# A minibinder on the surface of an McjB domain

The surface covered by this binder was a patch of aromatic side chains, bordered by short stretches of helix, a lysine-bearing loop and an exposed strand. It belonged to a microcin J25-processing protein McjB C-terminal domain-containing protein from unclassified Acidobacteriota.

The target sequence: MFWKSFLGLLAYDVFLPRQKFSGVHRIVRDWPVRRSEVGAETVQRVCNAVNHALMWYPKRVMCLQRAAVTTCLLRNQGVPARMILGAQKYPFRAHAWVEVDGRPVNETNSDVQLKYGVWEKC

The starting binder, 65 residues long: KRREMSKKELKELVEALLQFAKDHGVDPEVIKFIEKAAKGDSKEALKEALAQAFDLMFDDFFDED

Every structure here was computed, and every effect on binding was judged from a prediction model's assessment of the interface rather than measured.

The binder laid helices 1 and 3 over target F21, F92 and W119, while its N-terminal loop followed the strand around target V118. Each mutant was made from, and compared with, the best design so far, which I'll call the parent.

## Helix 3 and the aromatic patch

The first mutant, A51F/F54L, was predicted to impair binding. Binder F51 reached beyond target F21 to H25, W119 and E120, but leucine at 54 lost target F92 and A94. The new contacts may not have made up for removing a ring that spanned the patch.

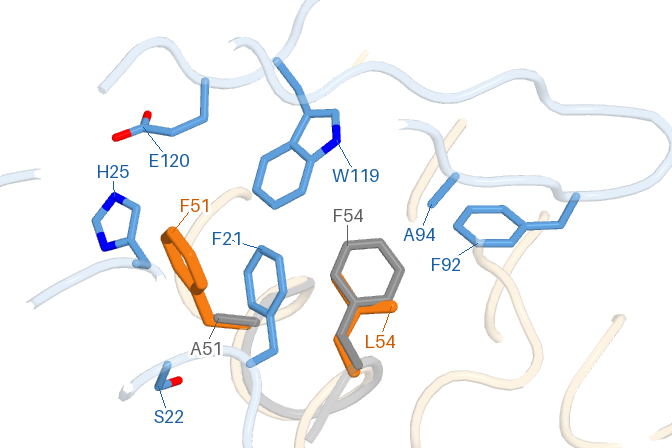
A51F and F54L near target F21, H25, F92 and W119, with old side chains gray, new ones orange and target residues blue. The close-ups each come from a single predicted structure, whose polar contacts are dashed; only those that persist from model to model count as bonds in the text.

R3F/L13Y/K47M/F54L was also predicted to impair binding. Binder position 54 shed the same contacts, Y13 left target F92 and W119, and methionine at 47 gave up a salt bridge to target E120 and a hydrogen bond to the W119 backbone. Any of these losses could have outweighed binder F3 settling against target K121.

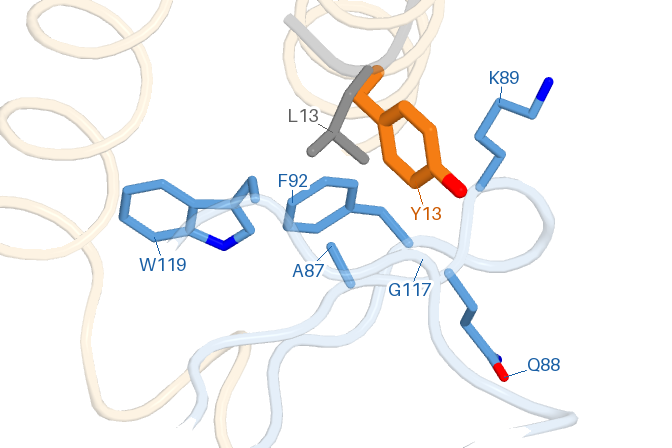
L13Y beside target A87, Q88, K89, F92 and W119.

For E4V/F54V, the prediction was again impaired binding. Binder V4 escaped a like-charge pairing with target E120 and touched W119 and K121, but V54 retained only target F21. Smaller side chains at 54 seemed unable to bridge the patch, although none was tried alone.

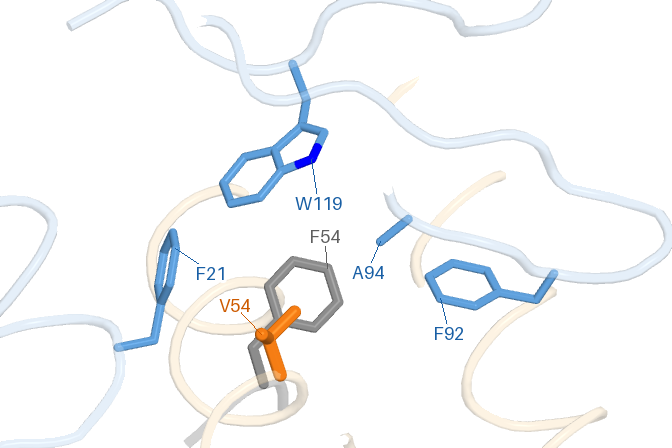
F54V among target F21, F92, A94 and W119.

L17I/K47D was predicted to impair binding severely, and the binder could no longer be placed reliably. In the parent, L17 had touched target F92 and K47 had paired with target E120. Aspartate would set one negative charge against another, a plausible cause.

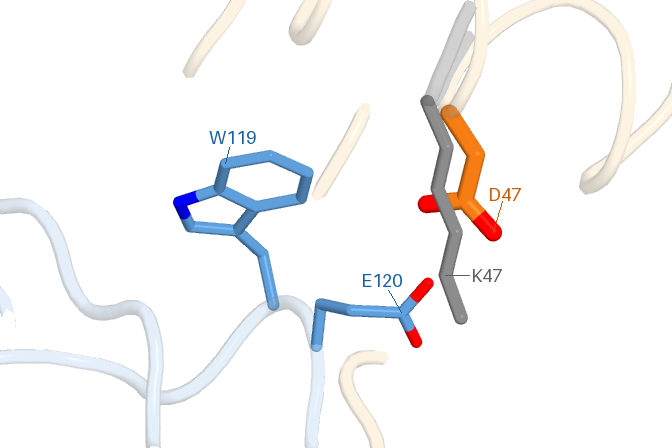
K47D, overlaid on the parent's pose, beside target W119 and E120.

With R2L/K47Y/D55L/E64Y, predicted binding was greatly impaired. No dependable arrangement emerged, leaving only the old contacts as clues. Binder D55 had hydrogen-bonded to target S22 and the backbone of F21 and S22, which a leucine side chain cannot do, and tyrosine could not preserve binder K47's salt bridge.

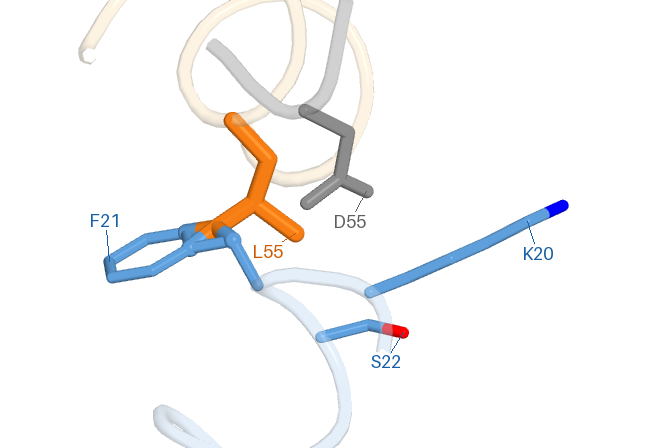
D55L next to target K20, F21 and S22.

## The binder's N-terminal loop and helix 1

M5Q/F61W was predicted to impair binding. Binder Q5 kept the backbone hydrogen bond with target V118 but lost W119, while binder W61 stayed on target F92 but lost its backbone bond with A94. Binder L13 also slipped off target F92 and W119, suggesting a looser fit beyond the mutated sites.

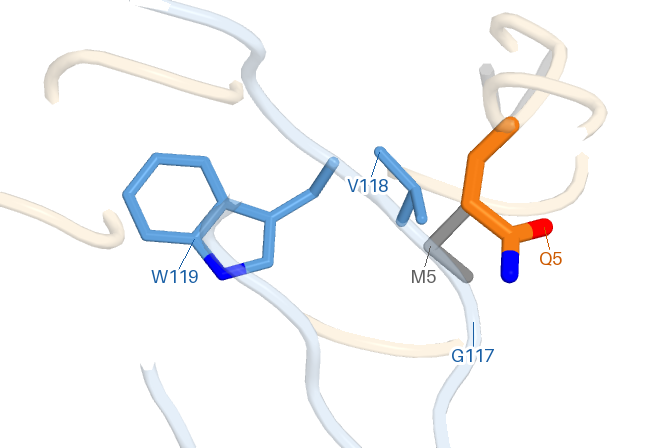
M5Q along target G117, V118 and W119.

A large impairment of binding was predicted for R2K/L13Q/D55L/D65L, whose position on the target was uncertain. Binder R2 and D65 had lacked steady partners. The likelier problems were a polar glutamine where binder L13 had met target A87, F92 and W119, and the removal of binder D55's hydrogen bonds.

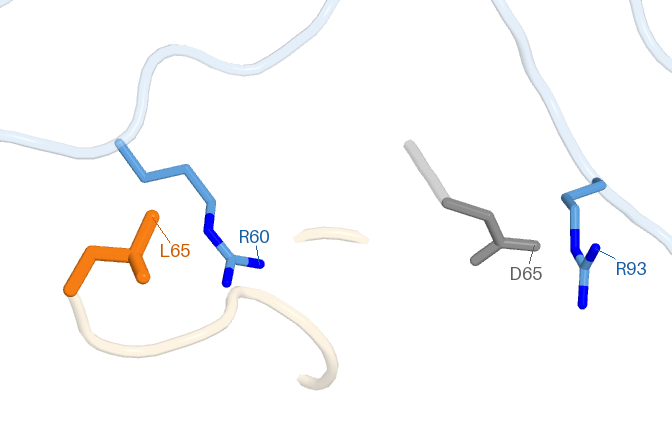
D65L, overlaid on the parent's pose, near target R60 and R93.

L13M/A16D was predicted to impair binding sharply, again without a trustworthy placement. Binder A16 had sat against target K89 and Y90, where a larger, charged side chain may have fitted poorly despite the nearby lysine. Methionine at 13 could also have contributed.

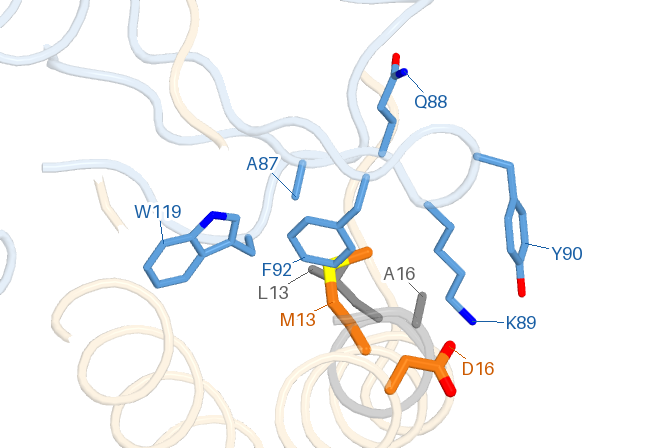
L13M and A16D near target A87, K89, Y90, F92 and W119.

K1S/R3H/M5F/A51F was predicted to improve binding and became the parent. Binder F5 kept methionine's contacts and added target A87, while binder H3 formed a new backbone hydrogen bond with target V118. Binder F51 again extended to target H25, W119 and E120, and binder E4 gained a salt bridge with target K121. Binder S1 found no steady partner. Fuller packing and longer backbone pairing probably helped, though no mutation could be credited alone.

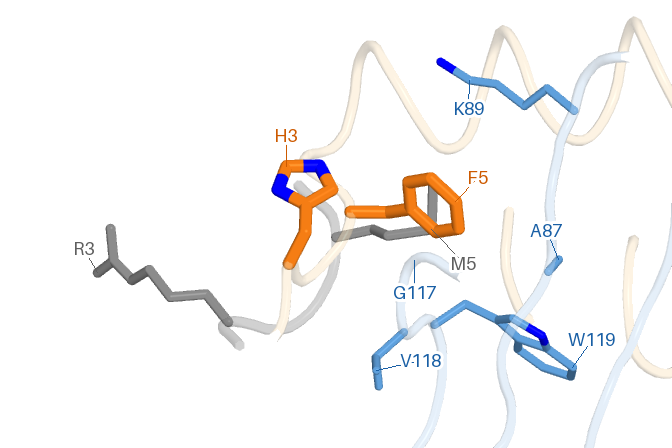
M5F and R3H beside target A87, G117, V118 and W119.

## The flanks of the patch

F51V/F58M was predicted to leave binding essentially unchanged, so the parent stayed. Binder V51 kept target F21 and W119, trading H25 and E120 for S22. Binder M58 kept target F21 but lost L64. Together, these sites apparently tolerated other hydrophobic side chains.

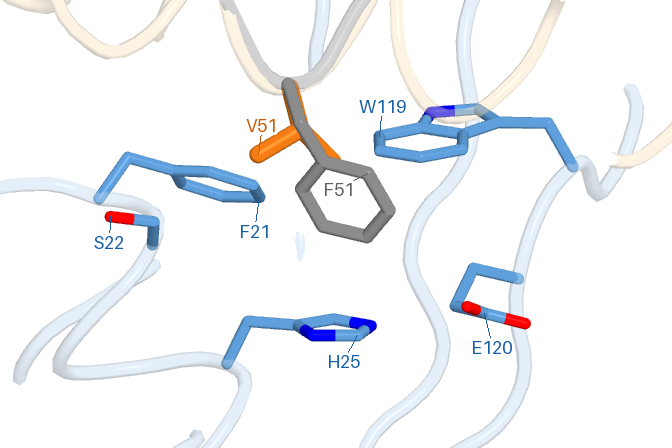
F51V among target F21, S22, H25, W119 and E120.

E9W/E64I was predicted to impair binding. Binder W9 gained packing against target K89, G117 and W119, yet binder H3 and F5 lost their backbone bonds with target V118. Isoleucine at 64 also gave up a salt bridge to target R66 and a hydrogen bond to the C63 backbone. The added hydrophobic contact seemed a poor exchange.

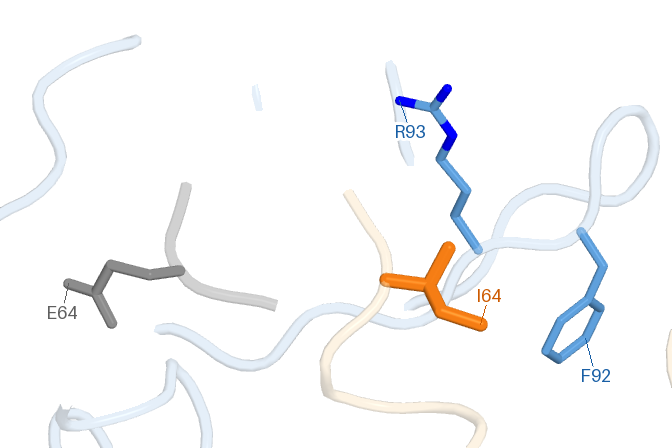
E64I near target F92 and R93, with the parent overlaid on the mutant's pose.

For L13F/F58D, the model predicted strongly impaired binding. Binder F13 exchanged target K89 for W119, while aspartate at 58 lost target F21 and L64 altogether. Binder F54 also lost target A94. A carboxylate probably suited that oily surface less than methionine had, though the larger ring at 13 may have shared the blame.

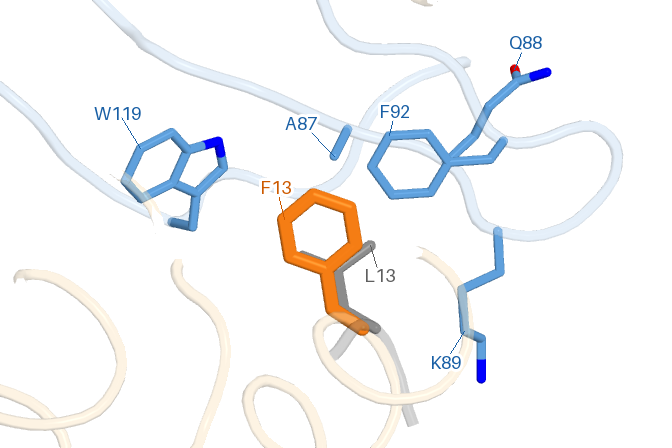
L13F beside target A87, K89, F92 and W119.

## The target's C-terminal strand and its neighbors

R2D/V30I was predicted to improve binding, and both mutations were carried forward. Binder R2 had formed a salt bridge with target E99 while lying near the like charge of K121. Aspartate reversed this, pairing with target K121 while lying near E99, and also hydrogen-bonded to Q113. That may have anchored the loop better. Binder position 30 had no steady target contact before or after, but an effect within the fold remained possible.

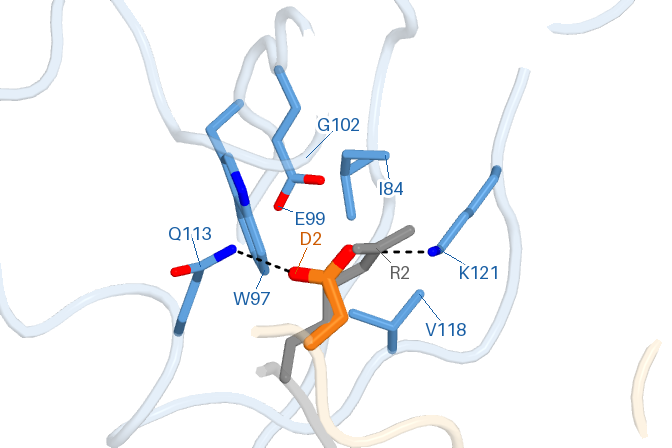
R2D among target E99, Q113, V118 and K121.

K47Y/F58Y was predicted to impair binding greatly. Binder Y47 still hydrogen-bonded to the target W119 backbone but lost the salt bridge with E120, and binder Y58 kept target L64 but lost F21. Farther away, binder D2 let go of target Q113 and V118. Several losses may have added up.

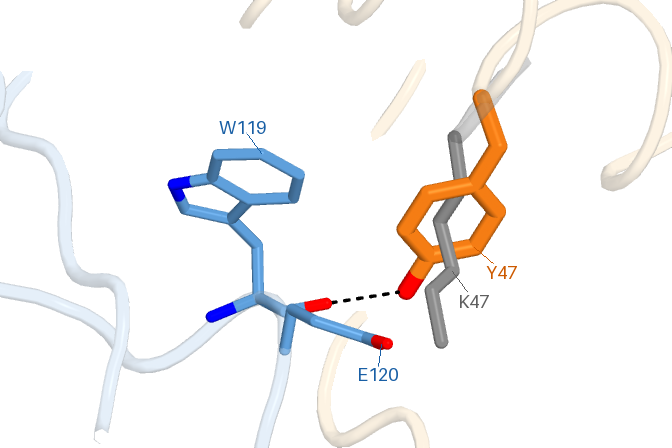
K47Y beside target W119 and E120.

With E4A/E12K/L50K/D65F came a severe predicted impairment and no reliable model of the complex. The mutations removed the binder's acidic partners for target K121 and K89, and put a charge where binder L50 had rested on target W119. Binder D65 had only grazed target R93, so its replacement was harder to interpret.

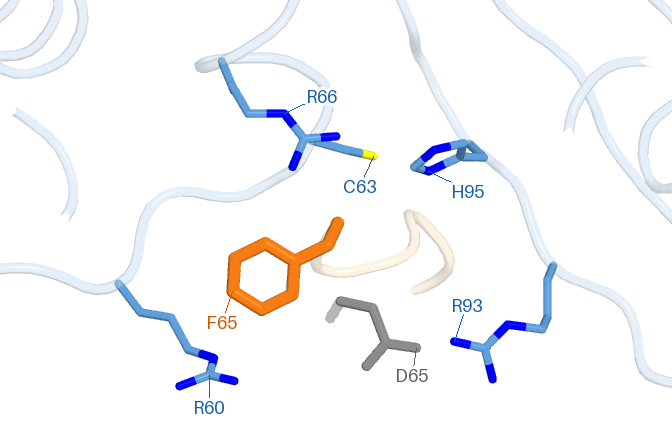
D65F near target R60, C63, R66, R93 and H95.

E4R/E9D/L17I/F58M was likewise predicted to impair binding heavily. Binder I17 and M58 kept the parent's contacts, and position 9 had contributed little contact to begin with. Arginine at 4, however, lost target V118 and K121, and binder D2 lost target Q113 and V118. Repulsion from target K121 may have dislodged the loop, despite new salt bridges at the binder's other end.

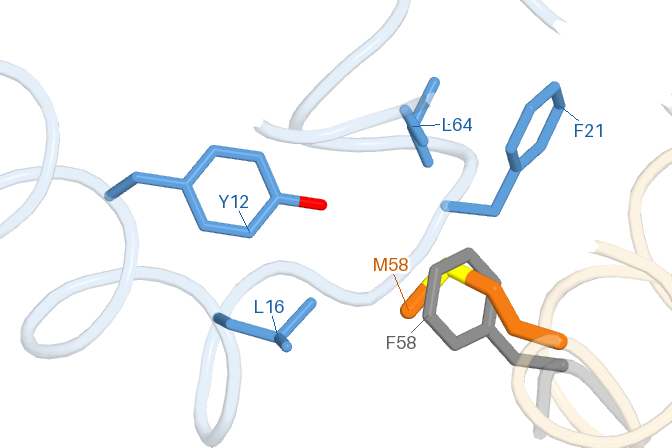
F58M among target Y12, L16, F21 and L64.

F5K/E9F was predicted to impair binding. Lysine at 5 lost all of phenylalanine's packing and the backbone bond with target V118, and binder D2 again lost target Q113 and V118. Binder F9 touched target G117, apparently too little to replace the loop's hydrophobic anchor.

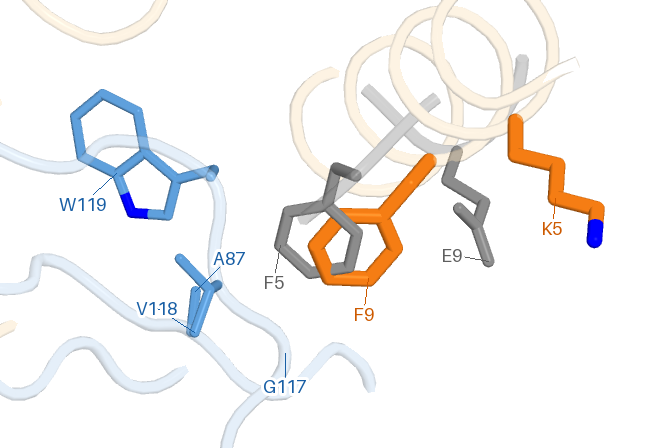
F5K and E9F near target A87, G117, V118 and W119, with the parent overlaid on the mutant's pose.

## The whole interface

The best design overall carried K1S/R2D/R3H/M5F/V30I/A51F. It was predicted to bind far better than the starting binder, with a confidently modelled interface.

Its sequence: SDHEFSKKELKELVEALLQFAKDHGVDPEIIKFIEKAAKGDSKEALKEALFQAFDLMFDDFFDED

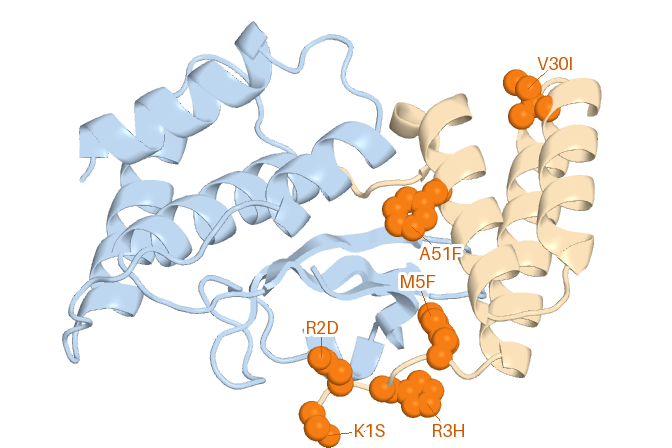
The final complex, with the target pale blue, the binder pale orange and side chains that differ from the start as orange spheres.

So what did this target want? Because mutations always came in groups, the preferences at single positions remained inferences. The predictions favored a hydrophobic center, with binder F54 spanning target F21, F92, A94 and W119, supported by leucines at 13 and 50 and a small alanine at 16. Binder positions 51 and 58 accepted phenylalanines or, together, valine and methionine, while binder F61 covered target F92 and paired with the A94 backbone.

Around that center, they favored backbone pairing of binder positions 3 and 5 with target V118, and an aromatic anchor at 5. They also favored matched polar partners: acidic binder residues at 2 and 4 for target K121, binder E12 for target K89, binder K47 for target E120, and binder D55 for target S22 and its neighboring backbone.

The predictions argued against shrinking binder F54, placing charges at 5, 16, 50 or 58, and trading those salt bridges and hydrogen bonds for hydrophobic bulk.